# Substitutions in a nanobody against a STAS/SEC14 domain-containing protein

The target was a STAS/SEC14 domain-containing protein from Bacteroidota.

Target sequence: MDYSIKIDHDNKIIRYRHTGIIKKEDIGNAWESFLKMEEFTKSGYNLLSDYRNSTFDIGVKDVDSVSESMKSFKTFIEGKKQSLILDDGFSTAISVLFVDKVYKKTGFRVKVFSTEEAALRWLLG

Starting nanobody, numbered sequentially: QWQLVESGGGLVQAGGSLRLSCTASGFTISNYLMGWYRQTAGNEREWVAAILNDGRAFYADSVKGRFTISRDNAKNTVYLQMNSLKPEDTAVYYCAALDPETGLRNRDDYYWGQGTPVTVSS

All structures and effects were computed predictions, with nothing measured in a laboratory.

## Step 1: Leu104His

The Leu104His variant's predicted grip on the target was tighter than the starting design's. In CDR3, leucine had only grazed target Thr55, Phe56 and Asp57, whereas histidine hydrogen-bonded to Asp57 through its backbone. The side chain may therefore have helped indirectly, by positioning the loop. This variant became the incumbent, the best design so far.

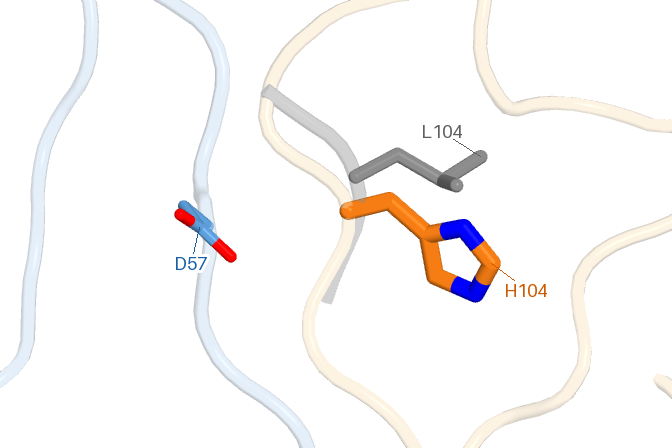
Leu104His near target Asp57, with the old side chain gray, the new one orange and the target blue. Throughout, dashed lines are the polar contacts of just the one model drawn; the text goes by what most predictions agree on, which may be fewer bonds.

## Step 2: Phe58Leu/Leu98Ala

With Phe58Leu/Leu98Ala, the target was expected to be held far more tightly. Both smaller side chains kept their partners: target Thr92, Ala93 and Val96 for Leu58 in CDR2, and target Phe90 for Ala98 in CDR3. Less bulk may have let the binder settle against this helix, though neither substitution was tested alone. Both were carried forward.

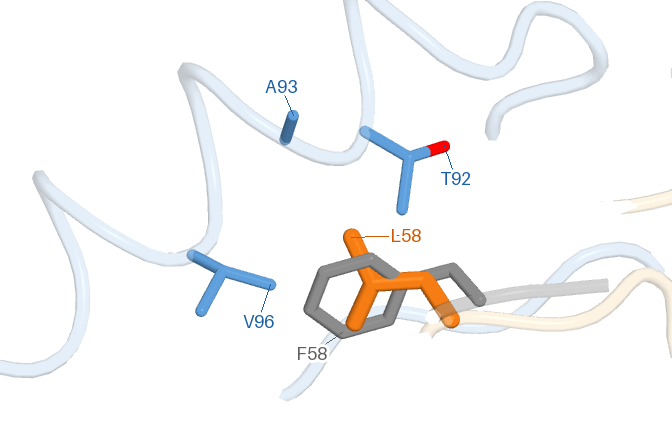
Phe58Leu with target Thr92, Ala93 and Val96.

## Step 3: Arg107Tyr

In the Arg107Tyr variant, the modelled interaction was greatly weakened. The CDR3 arginine had formed a salt bridge with target Asp88 and a hydrogen bond to the backbone of target Asp87. Tyrosine touched target Thr55 and hydrogen-bonded to Asp88, but a neutral donor apparently could not replace the charged group. The incumbent stayed.

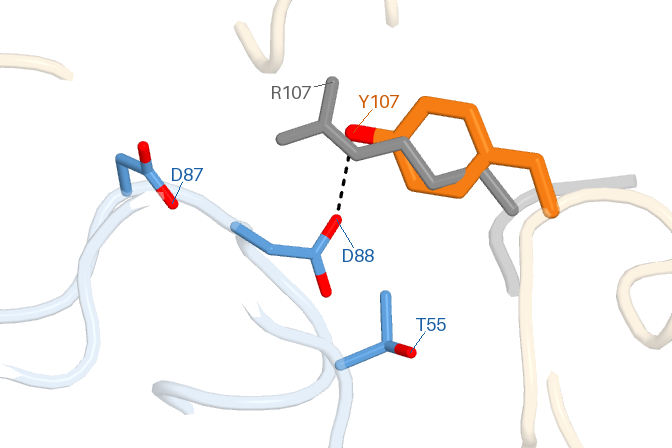
Arg107Tyr with target Thr55, Asp87 and Asp88.

## Step 4: Leu58Asp/Asn106His

Predicted binding after Leu58Asp/Asn106His was much weaker, and the pair was dropped. Asp58 still reached target Thr92 but lost Ala93 and Val96, while His106 in CDR3 met target Ile21. A carboxylate probably suited the nonpolar helix face poorly, although His106 may have shared the blame.

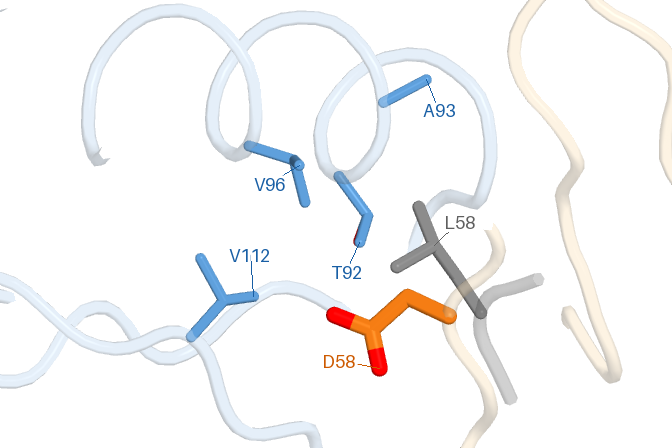
Leu58Asp with target Thr92, Ala93, Val96 and Val112.

## Step 5: Leu52Val

With Leu52Val, the modelled complex seemed more loosely bound. The CDR2 leucine had spanned target Ala93 and Leu97, whereas valine reached only Ala93. Both side chains are hydrophobic, so length plausibly made the difference. Leu52 was retained.

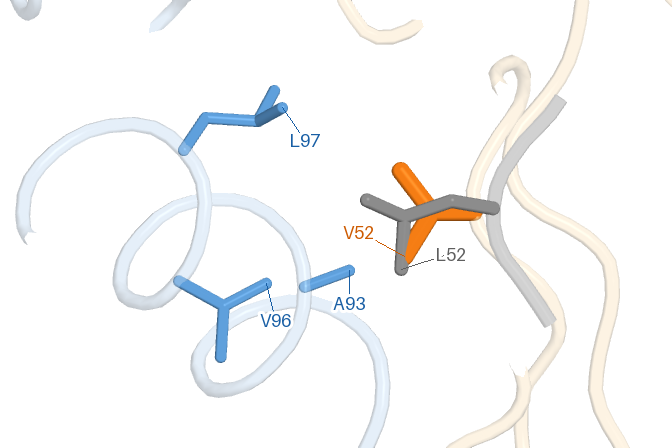
Leu52Val with target Ala93, Val96 and Leu97.

## Step 6: Asn106Leu

Relative to the incumbent, Asn106Leu sharply reduced predicted binding and was discarded. Asparagine had only brushed target Thr55, and leucine added just a glancing contact with target Ile21, which hardly explained the result. Elsewhere, hydrogen bonds from binder Asp61 to target Thr115 and from binder His104 to target Phe56 disappeared, suggesting an indirect effect.

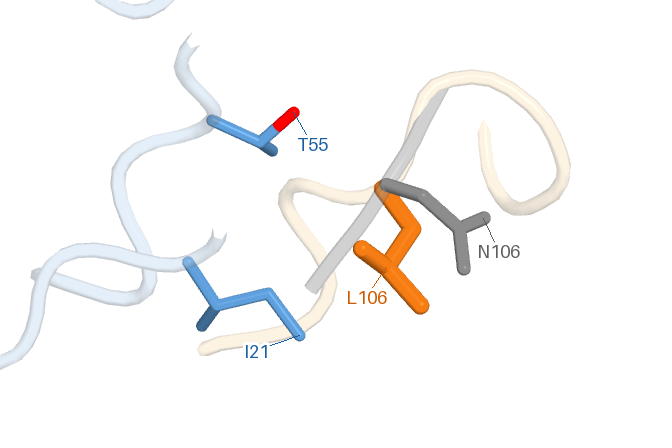
Asn106Leu with target Ile21 and Thr55.

## Step 7: Leu33Ile

The Leu33Ile variant's computed grip was tighter than before. Both isomers at this CDR1 position lay against target Phe90 and Ala93. Around them, binder Tyr37 shifted its packing from target Phe90 to Asp88, while binder His104 gained contact with Phe90 and binder Ala96 lost it. The different branching may have improved the neighbours' fit. Ile33 joined the incumbent.

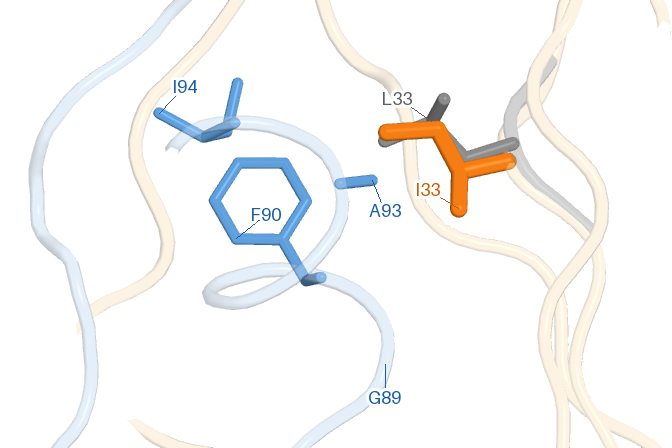
Leu33Ile with target Gly89, Phe90, Ala93 and Ile94.

## Step 8: Gly103Arg/Tyr110His

With Gly103Arg/Tyr110His, both in CDR3, the target was expected to be held far more weakly. Arg103 gained salt bridges to target Asp57 and Asp62, but His110 lost tyrosine's hydrogen bond to target Asp88. Backbone bonds to target Phe56 and Val60 also vanished. These losses apparently outweighed the new charge pairs, and neither substitution was kept.

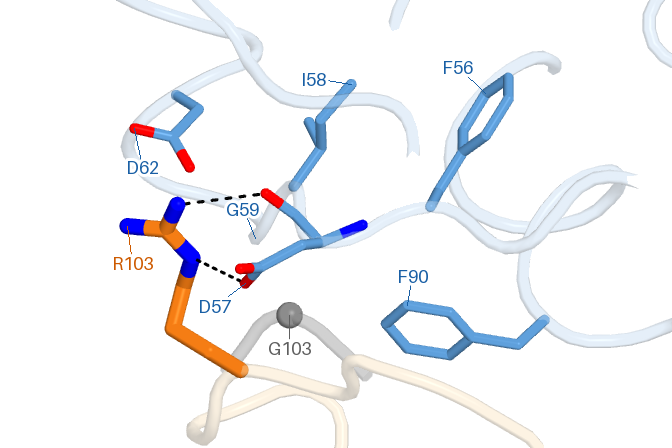
Gly103Arg with target Phe56 through Gly59, Asp62 and Phe90.

## Step 9: Ala50His/Leu52Met

In the Ala50His/Leu52Met variant, the predicted interaction was weakened, so the incumbent stood. In CDR2, His50 still rested on target Gly89, and Met52 added target Val96 to leucine's contacts. The contacts alone did not explain the decline; crowding by histidine or the cost of ordering a flexible methionine might have contributed.

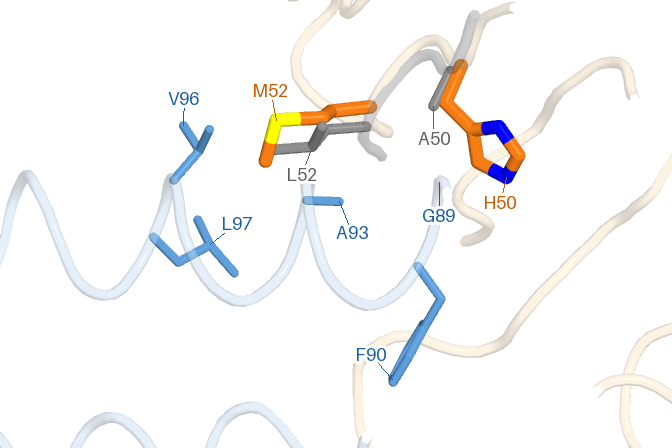
Ala50His/Leu52Met with target Gly89, Phe90, Ala93, Val96 and Leu97.

## Step 10: Asp99Leu/Gly103Phe

Computed binding after Asp99Leu/Gly103Phe was much weaker, and this CDR3 pair was rejected. Position 99 scarcely met target Phe90 in either form. Phe103 leaned on target Asp57, but binder His104 lost its backbone bond to target Phe56, as in step 8. The loop may have needed glycine's conformational freedom, although Gly103 was never changed alone.

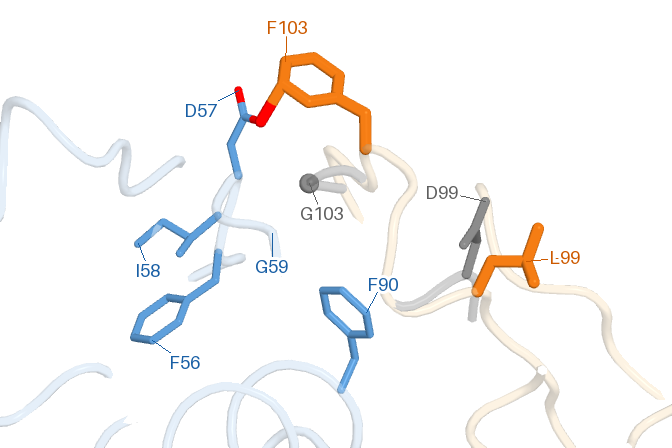
Asp99Leu/Gly103Phe with target Phe56 through Gly59 and Phe90.

## Step 11: Tyr110Pro

With Tyr110Pro, the modelled complex seemed far more loosely bound. Tyrosine had hydrogen-bonded to target Asp88 and lain against target Phe90, whereas proline made no lasting contact. Losing both ring and hydroxyl was the likely cause, perhaps compounded by proline's constrained backbone. Tyr110 stayed.

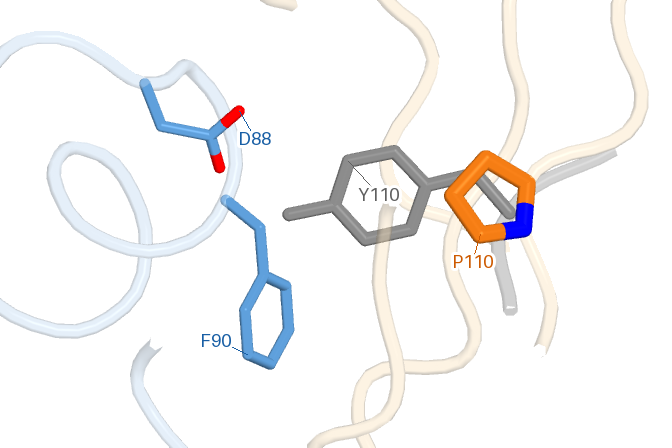
Tyr110Pro with target Asp88 and Phe90.

## Step 12: His104Asn/Arg107Asn

Relative to the incumbent, His104Asn/Arg107Asn greatly reduced predicted binding and was set aside. Asn104 preserved histidine's backbone bond to target Phe56 and its contact with target Phe90. Asn107, however, lost the salt bridge to target Asp88 and the hydrogen bond to target Asp87. Together with step 3, this made the missing arginine the likelier cause.

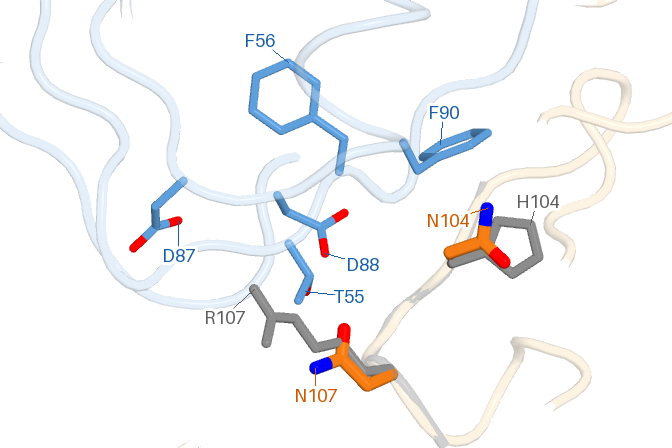
His104Asn/Arg107Asn with target Thr55, Phe56, Asp87, Asp88 and Phe90.

## Step 13: His104Leu

The His104Leu variant's predicted grip was much looser than the incumbent's. Restoring the original leucine kept contact with target Phe90 but removed the backbone bond to target Phe56. As in step 1, histidine seemed to favor a loop shape that paired with the target's backbone, and it was retained.

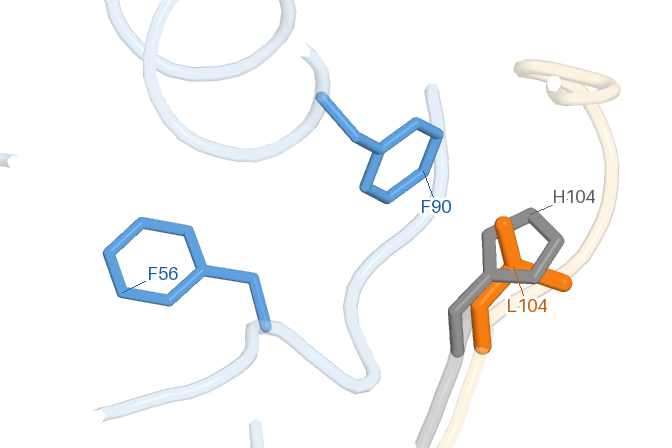
His104Leu with target Phe56 and Phe90.

## Step 14: Ala50Asn

With Ala50Asn, the target was expected to be held more weakly. Asparagine added a hydrogen bond to the backbone of target Gly89, but binder Tyr37, Trp47 and Leu52 lost packing against target Asp88, Asp87 and Leu97, respectively. The larger side chain may have wedged the surfaces apart. Ala50 remained.

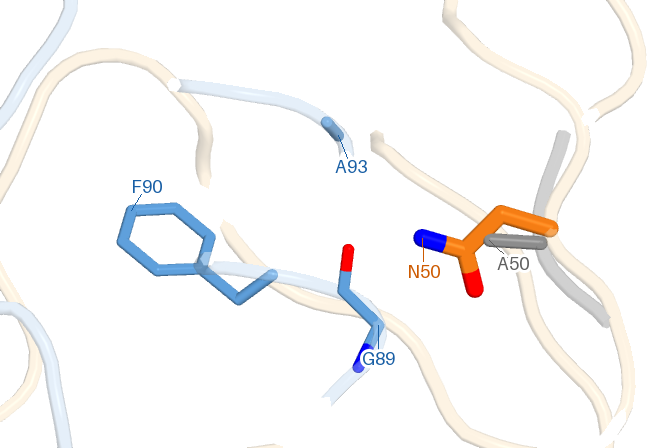
Ala50Asn with target Gly89, Phe90 and Ala93.

## Step 15: Asp54Glu/Tyr110Leu

In the Asp54Glu/Tyr110Leu variant, the computed interaction was greatly weakened, and the incumbent stood. Either acid at CDR2 position 54 merely skimmed target Leu97, while Leu110 lost tyrosine's hold on target Asp88 and Phe90. Given step 11, position 110 was the more probable source of the decline.

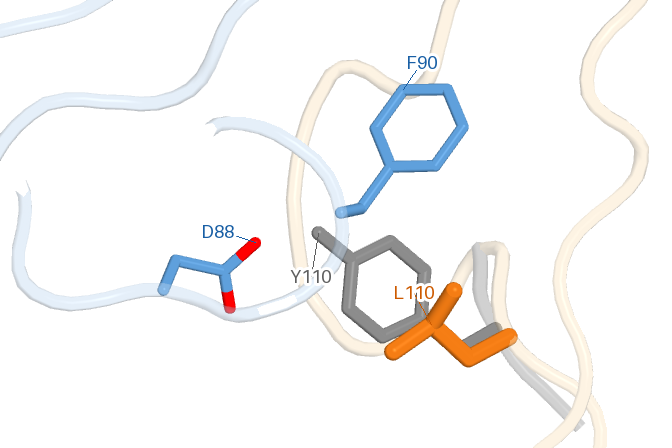
Tyr110Leu with target Asp88 and Phe90.

## Step 16: Thr102Ile

Predicted binding after Thr102Ile was about the same. Both side chains at this CDR3 position made only faint contact with target Ile58, Gly59 and Phe90, so the extra hydrophobic surface presumably found little to cover. The incumbent was left unchanged.

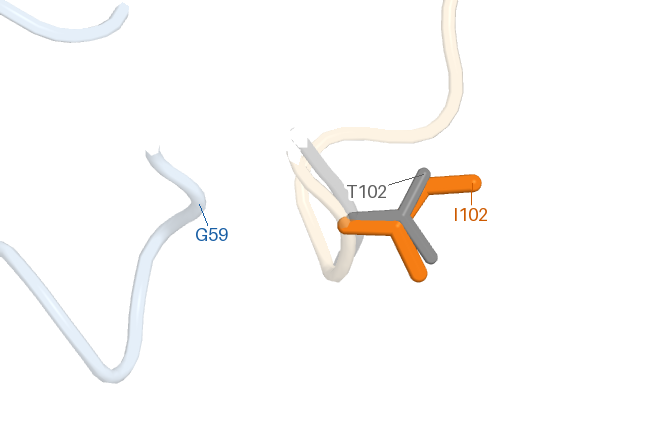
Thr102Ile with target Gly59.

## The resulting design: Leu33Ile/Phe58Leu/Leu98Ala/Leu104His

The best design overall was the incumbent from step 7. It was predicted to bind far better than the starting nanobody, with a confidently modelled interface.

Final sequence: QWQLVESGGGLVQAGGSLRLSCTASGFTISNYIMGWYRQTAGNEREWVAAILNDGRALYADSVKGRFTISRDNAKNTVYLQMNSLKPEDTAVYYCAAADPETGHRNRDDYYWGQGTPVTVSS

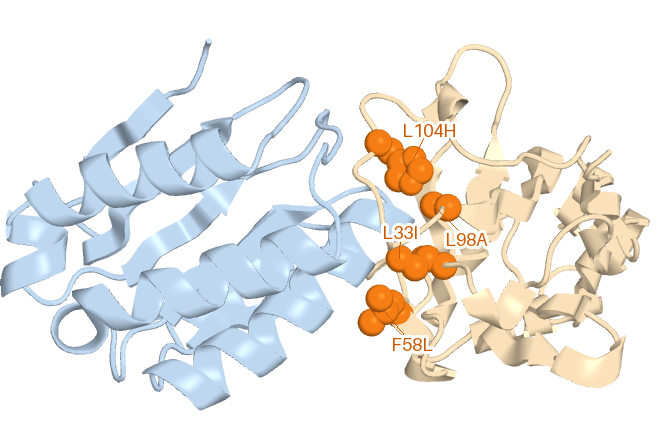
The whole final complex, with the target pale blue, the binder pale orange and side chains that differ from the start as orange spheres.

## What this target wanted from a binder

Around target Asp87, Asp88 and Phe90, the predictions favored a positive charge from binder Arg107 and a hydrogen-bonding aromatic ring from Tyr110. Every variant that replaced either fared far worse.

Along the target helix from Gly89 to Leu97, they favored aliphatic binder residues of fitting size: Ile33, Leu52 and Leu58, with small alanines at 50 and 98. The gain from Leu58 and Ala98 was seen only as a pair.

Beside the target loop containing Phe56 and Asp57, they favored binder His104 with its backbone pairing, along with Asn106 and probably Gly103. The binder's framework residues Tyr37, Trp47 and Asp61 also contacted the target, and its Arg56 and Arg105 formed salt bridges with target Asp100 and Asp57, respectively, but none of these was varied.

The predictions argued against shortening binder residue 52, enlarging 50, placing leucine at 104 or 106 and, less certainly, putting an acid at 58 or bulk at 103. They also disfavored new hydrogen bonds or salt bridges that came at the expense of the surrounding fit.